The target is a PadR family transcriptional regulator: MPKRPSPNNDMLRGTLDMMVLRTLLNGDAHGHTIAKVIERSSEDVLEVEQGSLYPALHRLEDRGWVASYWGPSETNRRARYYRLTAAGRKQLHAEVSRWRQMSKAIALVMGDVMREGAGE

The starting design is a 72-residue minibinder: SKKEIRKELYKLYKELQELAEAAIKEDEKVQRLEKEGEDKEEDMESEIFIMSLYEQAFKVMGEIAKLEKMLQ

Co-folded model of the target and the binder:
């Protein structure tokens, strides 16, 4: 058997993780705002629940790609804000590059399969 | 039956190709807009949408793998 693939969590978690990083590239935000941006921008393909978002934020902090701090909110209650670190920007760029390469590879492979599979 | 499985695989291959092509097309649009210094909010929204296309493609690839195993 070739190398055992990572659990499905890595693929889904990786996509959400990168969406979080991309959201923070435009500016610091608290978790609720991050979730709303991702849901709107994904055209509701993804529902971003607390059970998915905050573990993603913790993973990103653990890796040093996101940092957090406390700051004021509109209600004068403290809110936890997240920001993209320099390492996080570098990781986001690398992942976007990988996705571009994968899209090209998929298009090439599927083009061959569609031509050959029609005769099967 | 194996005939029905192959028919479903053809649909999934077509869907995967369409998702990949949509992601490429949207990414080319984003790269052009970035070069022109366009709206940062639109770039973010487009890039997140592209990531959602990748999520859909990963799910389709999982279904393809499952069906291909059934043909073995």
């Amino acid at each position: 058997m070739p190398k055992r693939p990572s659990p499905n969590n890595d693929m889904l978690r990786g996509t959400l993780d990168m969406m979080v990083l991309r959201t923070l590239l435009n500016g610091d935000a608290h978790g609720h705002t991050i979730a709303k941006v991702i849901e709107r921008s994904s055209e509701d393909v993804l529902e971003v629940e607390q059970g998915s978002l905050y573990p993603a934020l913790h993973r990103l902090e653990d890796r040093g790609w996101v940092a957090s701090y406390w700051g004021p909110s509109e209600t004068n209650r403290r809110a936890r804000y997240y920001r993209l670190t320099a390492a996080g920007r570098k990781q986001l760029h690398a992942e976007v590059s990988r996705w571009r390469q994968m899209s090209k590879a998929i298009a090439l492979v599927m083009g061959d399969v569609m031509r050959e599979g029609a005769g099967e | 039956s194996k005939k029905e499985i192959r028919k479903e695989l053809y649909k999934l291959y077509k869907e995967l190709q369409e998702l990949a092509e949509a992601a490429i097309k949207e990414d080319e649009k984003v790269q052009r807009l970035e070069k022109e210094g366009e709206d940062k909010e639109e770039d973010m929204e487009s890039e997140i949408f592209i990531m959602s296309l990748y999520e859909q493609a990963f799910k389709v690839m999982g279904e393809i793998a499952k069906l291909e195993k059934m043909l073995q």

The site is mostly helical. The binder's first helix lies along the target from R100 to M114, while its second spans nonpolar residues such as L12, M19 and W99 and a polar edge that includes R22 and R40. All structures and outcomes here are computed rather than measured. Each mutant is compared with the parent sequence, the best design so far.

We begin with E to R at position 55, where the binder's glutamate touches target L12 and L46 and hydrogen-bonds to T15. Under this mutation, predicted affinity moves sharply downward. The mutant has no reliable placement on the target, so contacts cannot explain the loss.

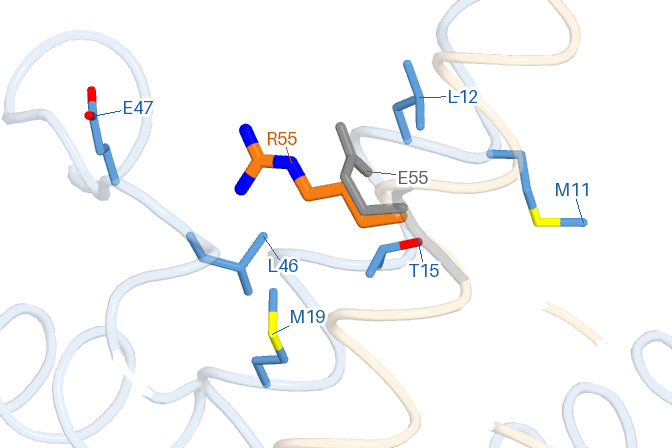
E to R at position 55 is shown with the old side chain gray, the new one orange, and target residues, including L12, T15 and L46, blue. Here and below, any dashes link polar atoms that lie close in one sampled model; the text counts only contacts that most of the models share.

Next is Y to V at position 54. The tyrosine rests on target W99 and hydrogen-bonds to its backbone and to S103. Given valine, the model expects diminished binding. The pose becomes uncertain, perhaps because valine lacks the ring and hydroxyl.

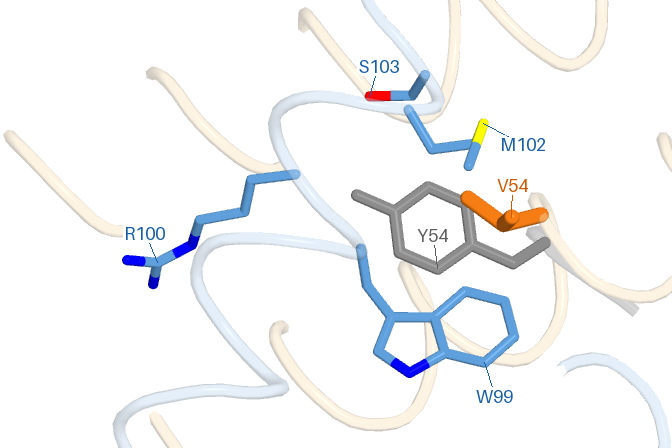
Y to V at position 54 appears beside target W99 and S103.

A to M at position 57 replaces an alanine with no consistent target contact. Upon this mutation, the complex is predicted to form far more readily, and the mutant becomes the parent sequence. M57 reaches target S103, and binder F58 and K59 gain contacts with target W99 and L12, although Y54 loses its hydrogen bond to S103. The long, flexible side chain probably fills space that alanine leaves empty.

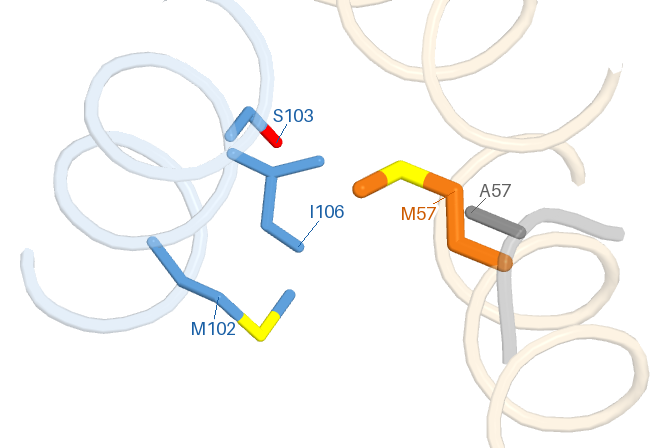
A to M at position 57 is drawn with target M102, S103 and I106.

On this background we repeat Y to V at position 54, where the ring still meets target W99. Computed affinity turns out much lower. Valine keeps the W99 contact, but binder M57 leaves target S103 and K59 leaves L12, suggesting that the smaller residue changes how the helix sits.

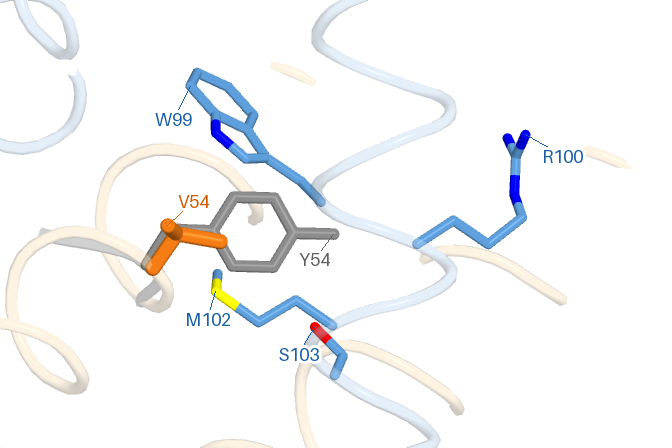
Y to V at position 54 is shown near target W99, M102 and S103.

We also return to E to R at position 55, whose glutamate now touches target L12 and T15. Modelled binding is improved, and the mutation is carried forward. Arginine keeps those contacts and hydrogen-bonds to T15 and the L12 backbone. Only M57 distinguishes this mutant from the first, so methionine may seat the helix where arginine's long side chain can reach these partners.

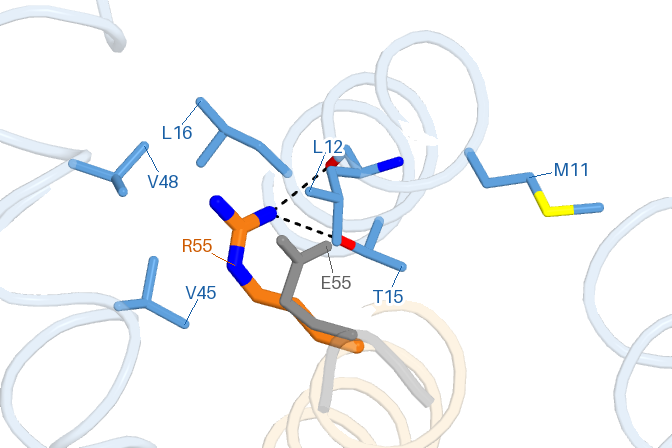
E to R at position 55 appears among target M11, L12, T15 and L16.

Now combine Y to K at position 13, Q to L at position 17 and Y to V at position 54. Binder Y13 and Q17 touch target M110, and Y54 touches W99. Relative to the parent sequence, the predicted interaction is far weaker. No dependable pose emerges, and this mutant alone cannot tell us which mutation is responsible.

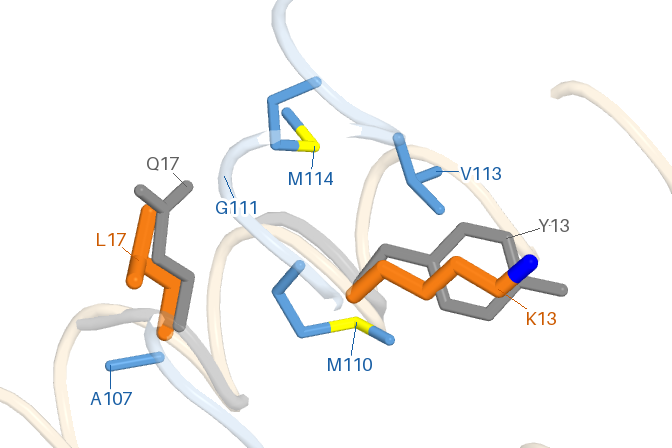
Y to K at position 13 and Q to L at position 17 are overlaid on the parent's pose near target M110 and M114.

I to F at position 50 enlarges a residue that makes no regular contact with the target. With phenylalanine, predicted affinity falls steeply. The binder's placement is unresolved, but the ring may crowd its own Y54, one helical turn away.

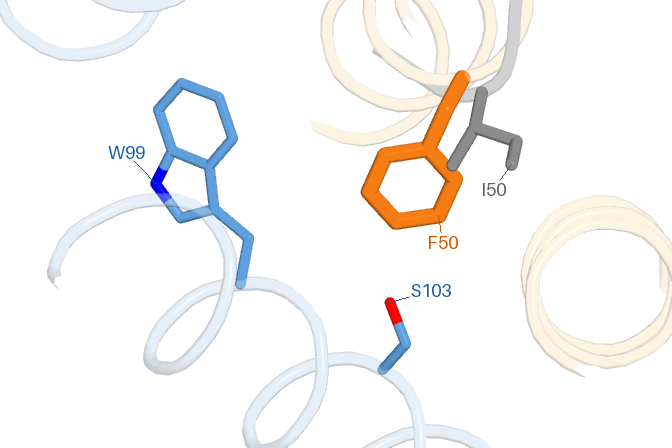
I to F at position 50 is overlaid on the parent's pose beside target W99 and S103.

Consider Y to V at position 54 alone, with R55 present and the tyrosine still against target W99. The model expects essentially unaltered binding, so the parent sequence stays. Valine touches W99, as does binder M51, while M57 loses target S103. Anchoring by R55 may make the tyrosine dispensable.

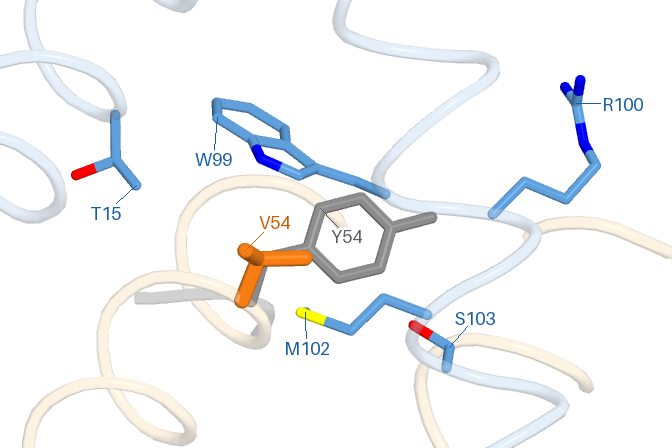
Y to V at position 54 is drawn with target T15, W99 and S103.

The next mutant joins Q to L at position 17, I to F at position 50 and Y to V at position 54. Beforehand, Q17 touches target M110, I50 has no steady partner, and Y54 touches W99. The complex is predicted to form more readily, and all three mutations enter the parent sequence.

L17 lies against target A107, M110, G111 and M114, a nonpolar patch suited to leucine. F50 and V54 share W99, and binder D43 gains a salt bridge to target R22. Valine plausibly makes room for the phenylalanine ring, though no single mutation can take the credit.

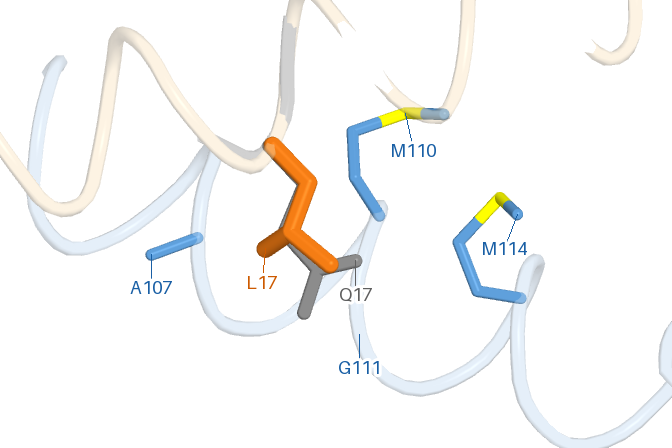
Q to L at position 17 is shown with target A107, M110, G111 and M114.

S to D at position 52 puts a charge where serine touches target S42. Computed affinity turns out about unchanged, and serine stays. Aspartate keeps that contact, while binder R55 loses its hydrogen bonds, a hint that they are not arginine's whole contribution.

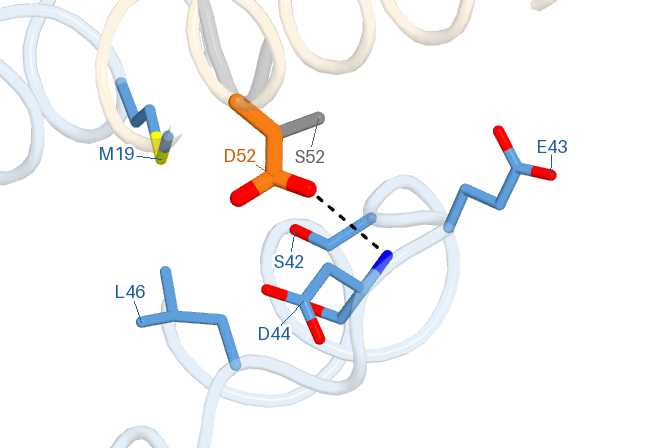
S to D at position 52 appears beside target S42, E43 and D44.

A to I at position 23 alters a residue that only grazes target S103. Modelled binding is severely impaired. There is no trustworthy pose to inspect, but a branched side chain may be too bulky here.

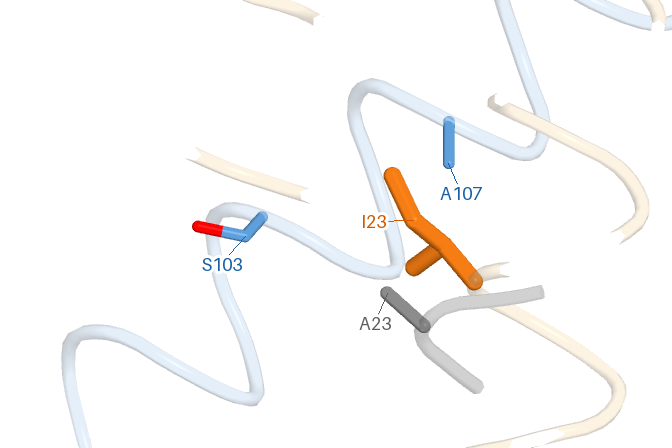
A to I at position 23 is drawn with target S103 and A107.

M to E at position 44 replaces a methionine lying against target R22, N26 and V37. The predicted interaction is neither clearly stronger nor weaker, and the mutation is not kept. Glutamate still touches R22 and V37, which may suffice even though binder E41 loses its salt bridge to target R40.

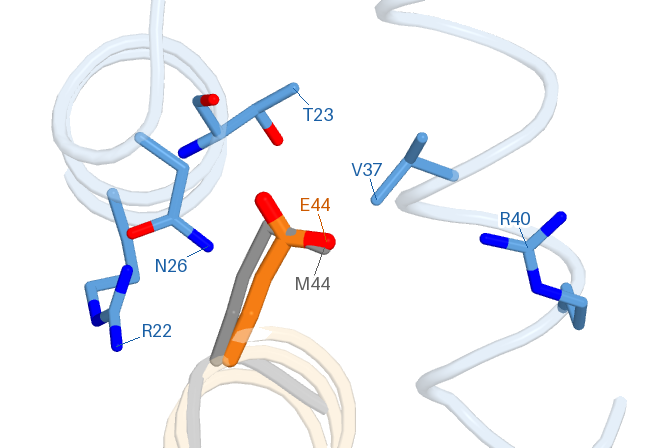
M to E at position 44 is shown among target R22, N26, V37 and R40.

In Q to R at position 31, the original glutamine just brushes target R100. Predicted affinity hardly moves, leaving the parent sequence in place. Arginine lies against R100, where repulsion between like charges may offset the added contact.

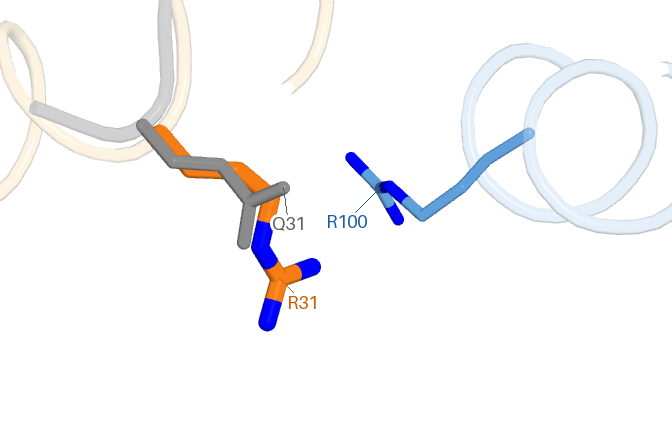
Q to R at position 31 appears next to target R100.

Take together Q to D at position 31, I to T at position 48 and R to Q at position 55. Q31 skims target R100, I48 contacts M19, R22 and S41, and R55 hydrogen-bonds to L12 and T15. Given these mutations, the model expects greatly diminished binding. D31 has no steady partner, T48 loses R22, and Q55 keeps the T15 hydrogen bond but not that to the L12 backbone. Reduced nonpolar bulk at 48 and shorter reach at 55 could both contribute.

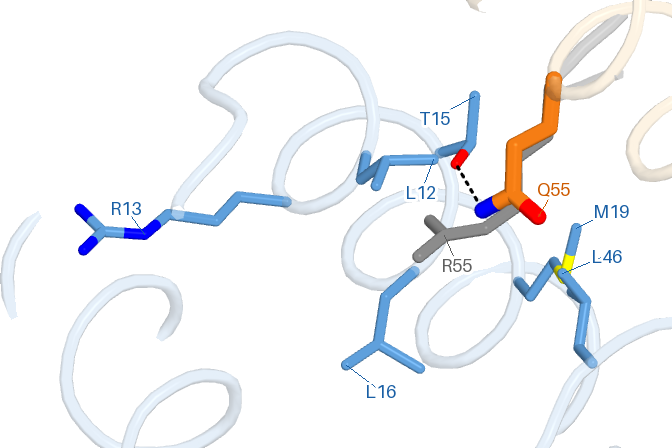
R to Q at position 55 is drawn with target L12, T15 and L46.

Another mutant carries Y to R at position 13, E to N at position 45 and M to L at position 51. Y13 touches target M110 and V113, E45 pairs with R40 and touches S41, and M51 meets M18, M19, R22 and W99. Computed affinity comes out much the same, and none is retained. R13 keeps M110, N45 hydrogen-bonds to S41, and L51 keeps all but R22, so the replacements seem to do similar jobs.

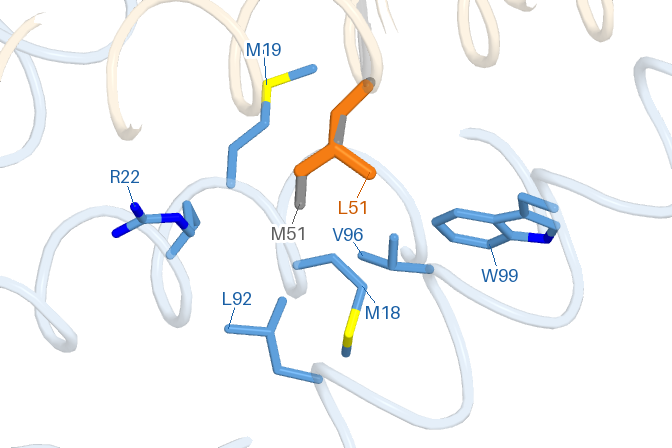
M to L at position 51 is shown among target M18, M19, R22 and W99.

Now consider A to Y at position 20, K to S at position 40 and M to L at position 57. A20 sits against target I106 and A107, the K40 backbone hydrogen-bonds to N26, and M57 touches S103 and I106. Modelled binding is badly impaired, with no well-defined pose. Tyrosine may not fit alanine's space, but the three effects cannot be separated.

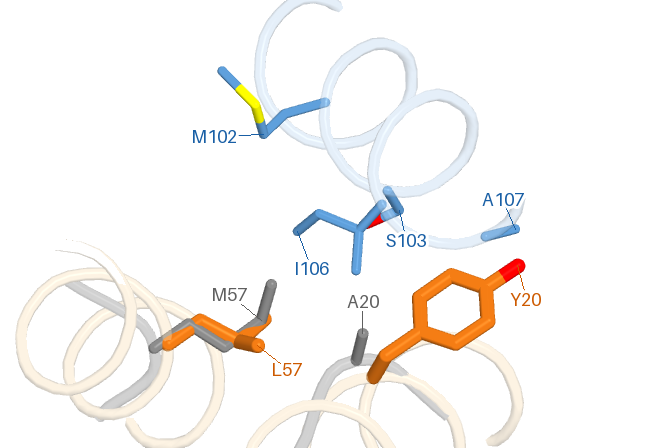
A to Y at position 20 and M to L at position 57 appear near target S103, I106 and A107.

K to I at position 14 replaces a lysine resting on target M114. The predicted interaction is about as strong as that of the parent sequence, which stays. Isoleucine scarcely reaches M114, so its nonpolar surface apparently adds little.

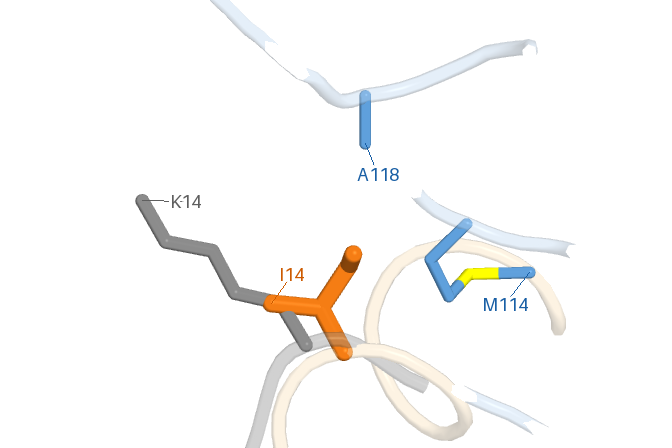
K to I at position 14 is drawn with target M114 and A118.

The best design overall carries L17, F50, V54, R55 and M57. Its interface is confidently modelled, and it is predicted to bind far better than the start: SKKEIRKELYKLYKELLELAEAAIKEDEKVQRLEKEGEDKEEDMESEIFFMSLVRQMFKVMGEIAKLEKMLQ

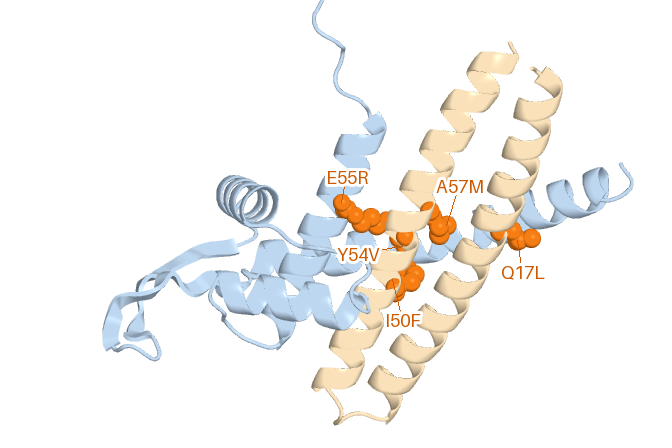
The final complex shows the target in pale blue and the binder in pale orange, with side chains that differ from the start as orange spheres.

For this target, the predictions favor a broad nonpolar face with polar anchors. On the binder's first helix, that means leucine at 17 against the target patch around M110, with small residues at 20 and 23. On the second, it means methionine at 57 against target S103 and I106, nonpolar residues at 48 and 51 against M19, and F50, V54 and F58 around W99. With M57 present, arginine is preferred at 55, beside target L12 and T15. Acidic binder residues complement target R22, R40 and R100, although individual salt bridges to R40 appear expendable.

Binder positions 14, 31, 44 and 52 each tolerate the single mutation tried. The predictions argue against isoleucine at 23, phenylalanine at 50 while Y54 remains, and valine at 54 before R55 and M57 are in place. Less certainly, they also disfavor a large ring at 20 and shorter polar residues at 48 and 55.